An arginine, reaching out from a loop of a repressor protein, lay in the site that this nanobody was modelled against. Around it were a lysine, a histidine and stretches of exposed backbone.

Our target was this repressor: MSAILTPTKGESLLLHRRRKNLNQIEAAKEYDVHVDKYRDWEADRRLDDQPRRHLGELKPHEVCFLLRRRAGKTQREVAAALGCTRLWVIQMEDGKAPVERLREYWNI

The starting nanobody was: EVQLVESGGGLVQPGGSLRLSCAASGFTASNDQMSWVRQAPGKGLEWIGTIWFELYPDYNPSLKSLVTISRDNSKNTLYLQMNSLRAEDTATYYCAAQEMKKDKSYFTPKDYWGQGTTVTVSS

Computed backbone of the complex, before any changes:
Amino acid sequence: MSAILTPTKGESLLLHRRRKNLNQIEAAKEYDVHVDKYRDWEADRRLDDQPRRHLGELKPHEVCFLLRRRAGKTQREVAAALGCTRLWVIQMEDGKAPVERLREYWNI
Amino acid sequence: EVQLVESGGGLVQPGGSLRLSCAASGFTASNDQMSWVRQAPGKGLEWIGTIWFELYPDYNPSLKSLVTISRDNSKNTLYLQMNSLRAEDTATYYCAAQEMKKDKSYFTPKDYWGQGTTVTVSS
Repeated sequence: MSAILTPTKGESLLLHRRRKNLNQIEAAKEYDVHVDKYRDWEADRRLDDQPRRHLGELKPHEVCFLLRRRAGKTQREVAAALGCTRLWVIQMEDGKAPVERLREYWNI
Repeated sequence: EVQLVESGGGLVQPGGSLRLSCAASGFTASNDQMSWVRQAPGKGLEWIGTIWFELYPDYNPSLKSLVTISRDNSKNTLYLQMNSLRAEDTATYYCAAQEMKKDKSYFTPKDYWGQGTTVTVSS
């Protein structure tokens, strides 16, 4: 069973963009909006006319990424807590490295 | 505040169908979303699906062919239609809602859960 976390609309845009390997400027073009408006959407700073994306089941690395953001922690802070490099945390959150240490850290 | 009450659970025969309801009170802005989650005896939580105010459900791929989620905004009620039920669908079914609350310059989620309704699939 996958870890359960209900993404916000902004989080759904963010994960959708990451799955497509797009930066925010590229993603904003898909919605025909200025990148500043798109950034407000992703951050849940603007809720009116905010779009959403269907994600299906979230991947474990995506859950870890969202949990860190919701906790307000930097990747450097998590790396320090784990005793590893910041790069390693980045790779785990990107799905480029096994996520078991992050899952253990977030107790998921 | 949001309150969620599930209903419609009970005993059903294999192959049967069942519709669960979740009555929500304390309606908020159109940015909320609602979900169904289940827990079989001795198992972890399993996400079934999520529906936003715009009425576009997002499903667990392994359950998509078996369930339909709908929402009646005029009654502030969430539904789960389940068909072709099997013993493995025996579980407590929970309704959850997410409300976005303003926190300074951005909005943060606040999650609410119902108490659950039990479905038993047995001959």

Every structure and binding outcome here was predicted by computer, and none was measured. Residues are numbered sequentially along each chain, with no antibody scheme, which makes that arginine the target's Arg52.

## Mutant 1: position 106

The predicted affinity with Tyr106→Asp trailed far behind that of the starting design. In CDR3, the tyrosine had rested against the target's Arg45, whereas the mutant could not be placed reliably. Losing the ring and bringing a negative charge near the target's Asp44 may both have hurt.

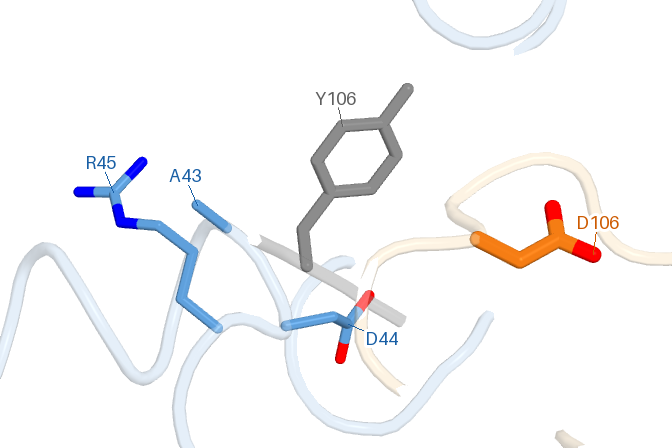
Tyr106→Asp laid onto the earlier pose, with the old side chain gray, the new one orange, and target residues Ala43, Asp44 and Arg45 blue. Throughout, dashed lines are the polar contacts of just the one model drawn; the discussion ignores those that don't recur across predictions.

## Mutant 2: position 30

Introduced into CDR1, Ser30→Gly was about neutral for predicted binding. Neither residue kept in contact with the target. The binder's Gln98 picked up a contact with target Thr8, to no evident benefit, and serine stayed.

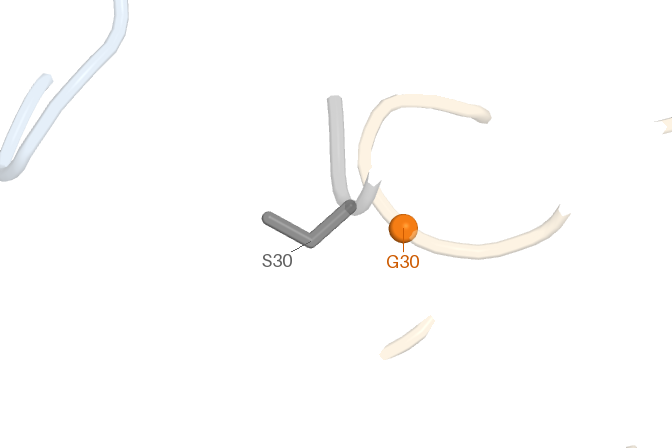
Ser30→Gly, with no target residue near enough to draw.

## Mutant 3: position 106

Tyr106→Lys, compared with the starting design, was predicted to enhance affinity, and it was carried forward. Lysine lay against the target's Arg45 as tyrosine had, while the binder's Phe107 stopped packing against target Asp44. Those contacts did not explain the gain. A positive charge may have suited the neighbourhood of Asp44, which would fit aspartate's poor showing, but no salt bridge appeared.

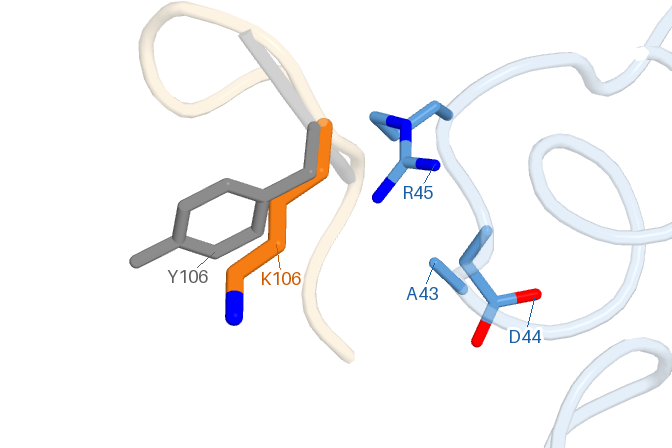
Tyr106→Lys beside target Ala43, Asp44 and Arg45.

## Mutant 4: position 52

Next came Trp52→Asp, which far outperformed the best design so far in modelled binding and was kept. This CDR2 tryptophan had leaned on the target's Lys9, Arg52 and His54. Aspartate touched only Arg52, but formed a salt bridge with it. The binder's Gln33 and Thr50 also gained hydrogen bonds to that arginine, although Gln33 lost its contact with target Thr6. Replacing a bulky ring with a small, complementary charge probably let these neighbours gather around the arginine.

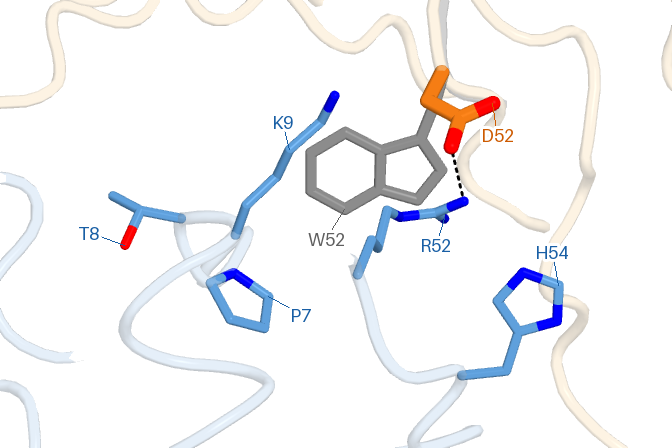
Trp52→Asp with target Lys9, Arg52 and His54.

## Mutant 5: position 98

When the binder took on Gln98→Tyr, the predicted result was a large loss of binding. From CDR3, glutamine had hydrogen-bonded to the backbone of target Thr6 and nestled against Thr6 and Thr8. Tyrosine gave no trustworthy pose, perhaps because its rigid ring could not put a polar group where the amide had been.

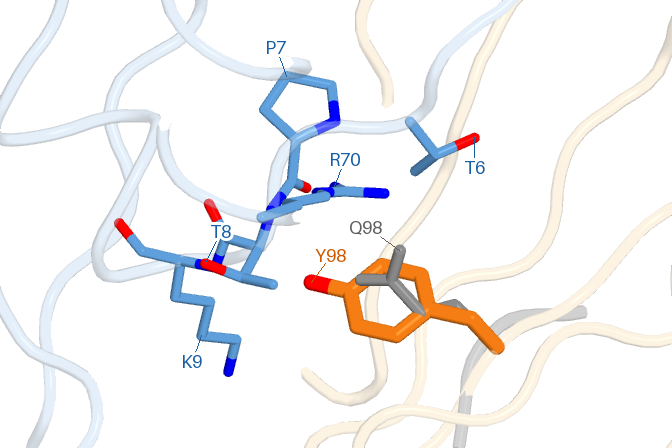
Tyr in the Gln98→Tyr mutant laid onto the earlier pose, near target Thr6, Pro7 and Thr8.

## Mutant 6: position 52

The computed affinity with Asp52→Asn fell far short of the best design so far. Aspartate had paired with the target's Arg52, and with asparagine the binding arrangement became uncertain. Since the two are nearly the same size, the comparison suggested that it was the charge that counted.

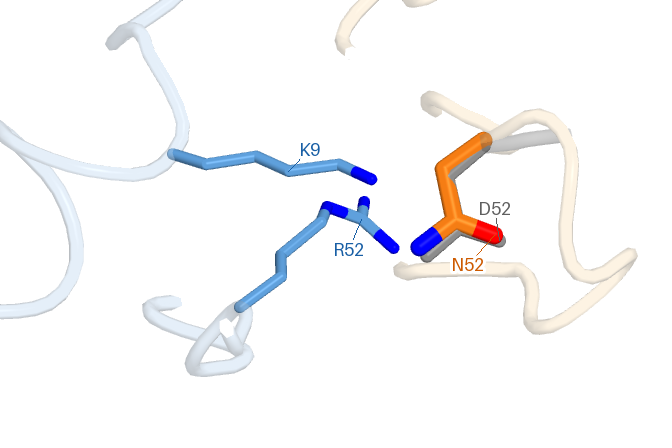
Asp52→Asn superimposed on the earlier pose, with target Lys9 and Arg52.

## Mutant 7: position 107

Introduced into CDR3, Phe107→Asp was a major setback for predicted binding. Phenylalanine had covered the target's Arg45 and Leu47 while its backbone hydrogen-bonded to that of target Asp44. No dependable complex emerged for the mutant. A short, charged group was presumably a poor partner for the greasy leucine.

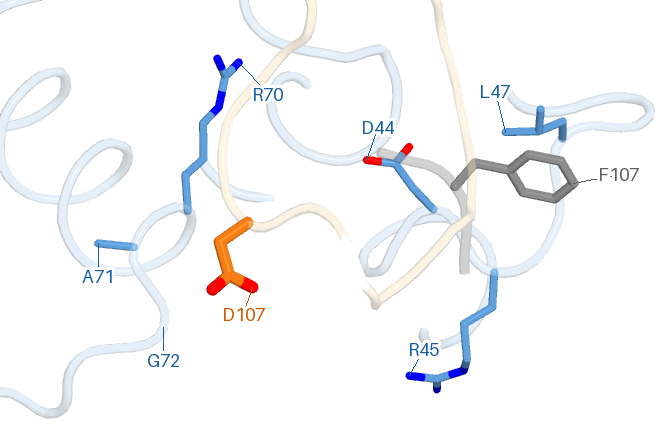
Phe107→Asp laid onto the earlier pose, near target Asp44, Arg45 and Leu47.

## Mutant 8: position 107

Phe107→Val, compared with the best design so far, was predicted to reduce affinity sharply. It too left the binder's placement in doubt. Being hydrophobic was apparently not enough, as short, branched valine probably could not span the target's Arg45 and Leu47 the way the ring had.

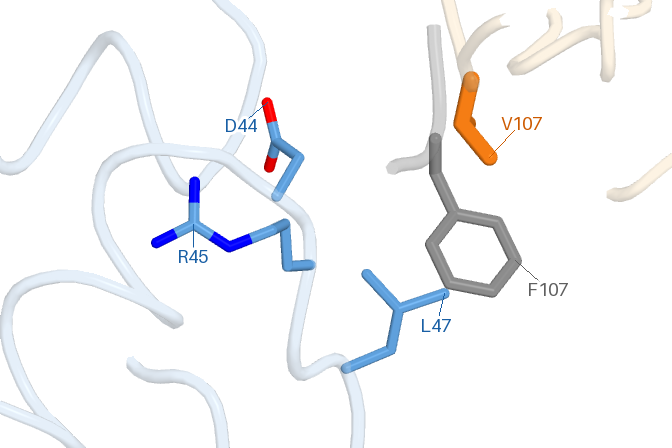
Phe107→Val with target Asp44, Arg45 and Leu47.

## Mutant 9: position 98

The binder carrying Gln98→Asn badly underperformed the best design so far in predicted binding, and had no convincing pose. Asparagine kept the amide but was one carbon shorter, so it may have failed to reach the backbone of target Thr6. Together with the tyrosine result, this pointed to a need for precise geometry.

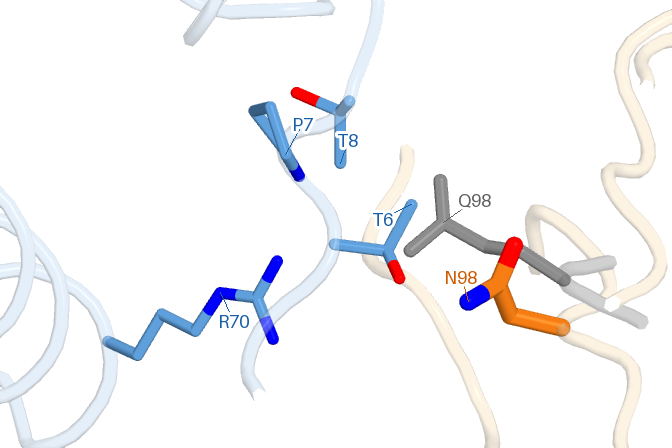
Gln98→Asn with target Thr6, Pro7 and Thr8.

## Mutant 10: position 107

With Phe107→Tyr, the result was essentially no change in computed binding. Tyrosine preserved both the backbone hydrogen bond to target Asp44 and the packing against Arg45 and Leu47. An aromatic ring therefore seemed to be what mattered, with the hydroxyl adding little. Phenylalanine remained.

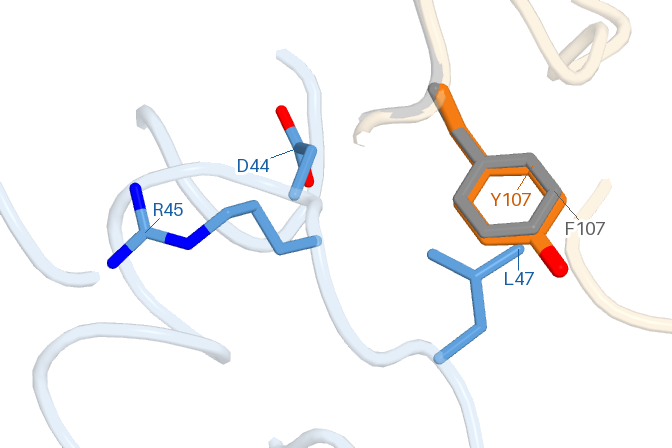
Phe107→Tyr beside target Asp44, Arg45 and Leu47.

## Mutant 11: position 56

The predicted affinity conferred by Tyr56→Ser exceeded that of the best design so far, and serine was carried forward. This CDR2 position kept its backbone hydrogen bond with target Arg52 and added a hydrogen bond to target His54. That bond plausibly supplied the gain, since serine holds its hydroxyl much closer to the main chain than tyrosine does.

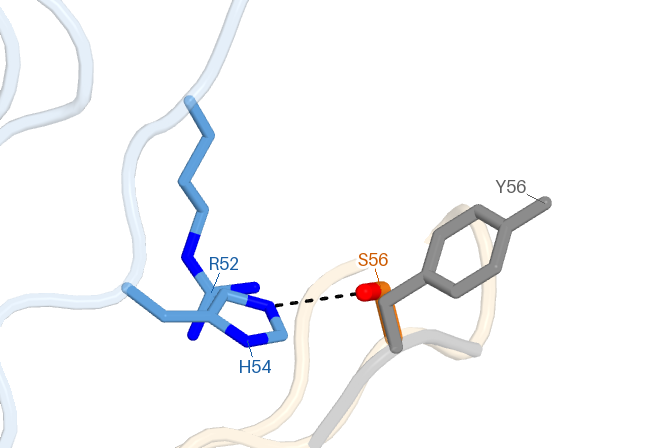
Tyr56→Ser with target Arg52 and His54.

## Mutant 12: position 52

Introduced into this binder, Asp52→Phe was a severe setback for modelled binding. The ring lay against target Lys9 and Arg52, much as tryptophan once had. The salt bridge disappeared, along with the hydrogen bonds from the binder's Gln33 and Thr50 to that arginine. Gln33 regained its contact with target Thr6, and the binder's Ser56 added a backbone hydrogen bond with target His54, but these evidently did not compensate.

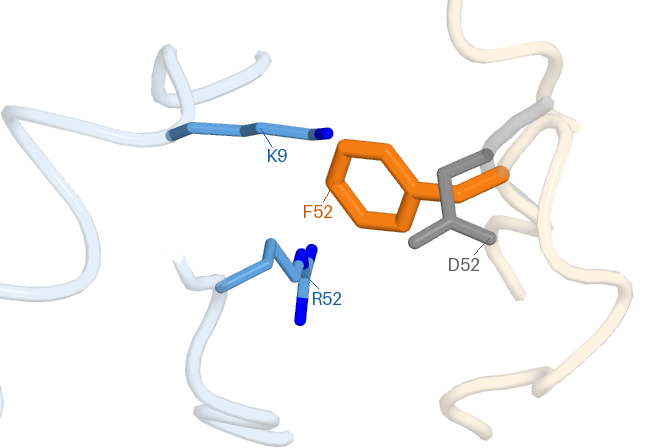
Asp52→Phe beside target Lys9 and Arg52.

## Mutant 13: position 33

Gln33→Glu, set against the best design so far, was predicted to weaken affinity greatly. This CDR1 glutamine had hydrogen-bonded to both the backbone of target Pro7 and target Arg52, while the mutant had no reliable fit. An acid might look attractive beside arginine, but charged glutamate cannot donate a hydrogen bond to proline's carbonyl, and that may have been the cost.

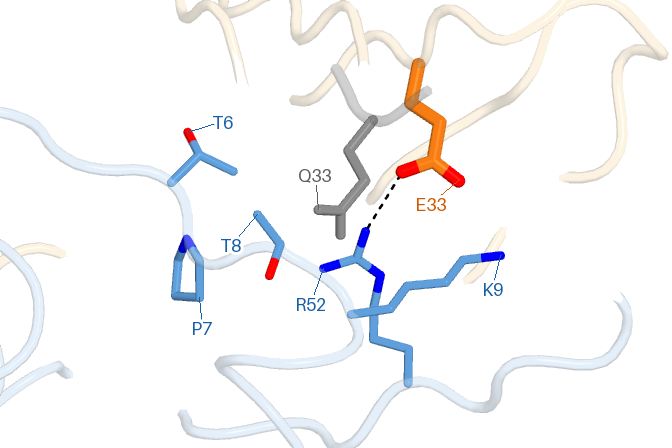
Gln33→Glu with target Pro7, Lys9 and Arg52.

## Mutant 14: position 33

Carrying Gln33→Asp, the binder fell well below the best design so far in predicted binding. Aspartate did form a salt bridge with target Arg52, but the bond to target Pro7 was gone, and the binder's Asp52 and Thr50 both lost hold of the arginine. The two acids may have competed for one partner. New contacts elsewhere, binder Tyr94 against target Met1 and a salt bridge from binder Asp111 to target Arg70, did not make up the large deficit.

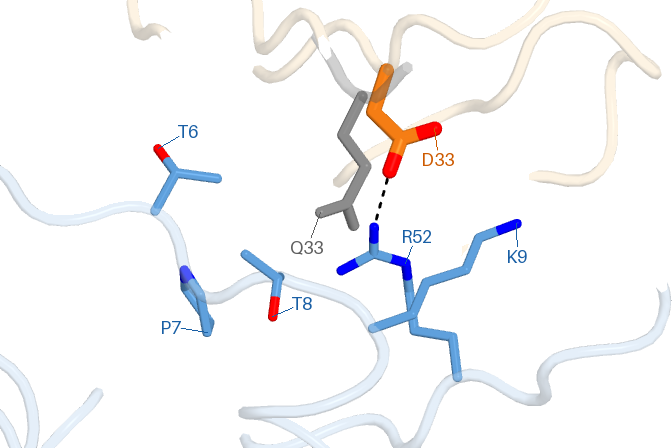
Gln33→Asp near target Pro7, Lys9 and Arg52.

## Mutant 15: position 105

When the binder took on Ser105→Arg, expected binding was about unchanged. Either residue at this CDR3 position only grazed the target's Arg45, so the extra length and charge probably had little to act on. Serine was retained.

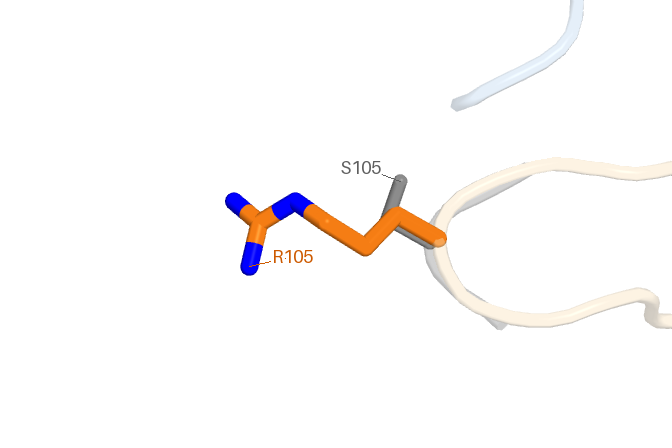
Ser105→Arg, with no target residue close enough to show.

## Mutant 16: position 31

The modelled affinity with Asn31→Glu lagged far behind that of the best design so far. In CDR1, asparagine had sat against the target's Leu47, and the mutant's position on the target was unresolved. A longer, charged side chain may have been unwelcome beside that leucine and the target's nearby Asp48.

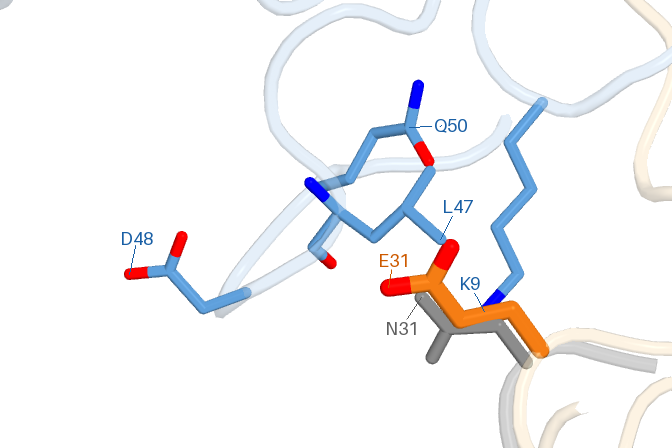
Asn31→Glu overlaid on the earlier pose, with target Leu47, Asp48 and Gln50.

## The design and the site

The best design overall combined Trp52→Asp/Tyr56→Ser/Tyr106→Lys. It was predicted to bind far better than the start, with a confidently modelled interface.

Its sequence was: EVQLVESGGGLVQPGGSLRLSCAASGFTASNDQMSWVRQAPGKGLEWIGTIDFELSPDYNPSLKSLVTISRDNSKNTLYLQMNSLRAEDTATYYCAAQEMKKDKSKFTPKDYWGQGTTVTVSS

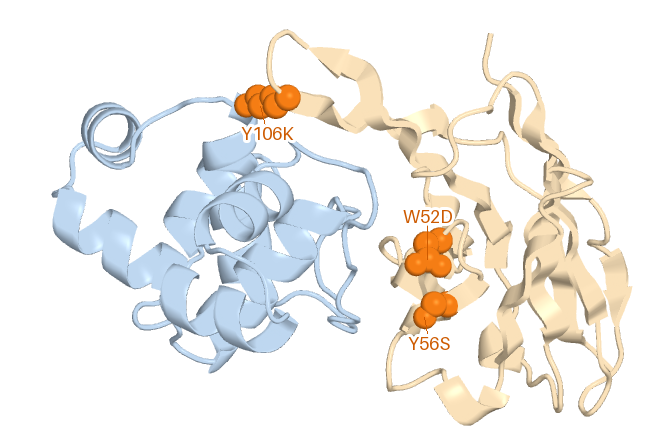
The final complex, with the target pale blue, the binder pale orange and the side chains that differ from the start as orange spheres.

So what did this target want from a binder? Around its Arg52, the predictions favored a negatively charged aspartate at binder position 52, a neutral glutamine at 33 that also reached the target's backbone, and a serine at 56 that bonded to target His54. In CDR3, they favored glutamine at 98 for target Thr6 and Thr8, lysine at 106 beside target Arg45, and an aromatic ring at 107 over target Arg45 and Leu47. The binder's Glu54 and Asp58 supplied further polar contacts, and framework side chains surrounded target Ile4, though none of these was varied.

Binder positions 30 and 105 tolerated the changes tried. The predictions argued against acids at 31, 33, 106 and 107, against a shorter or bulkier residue at 98, and against giving up either the ring at 107 or the charge at 52.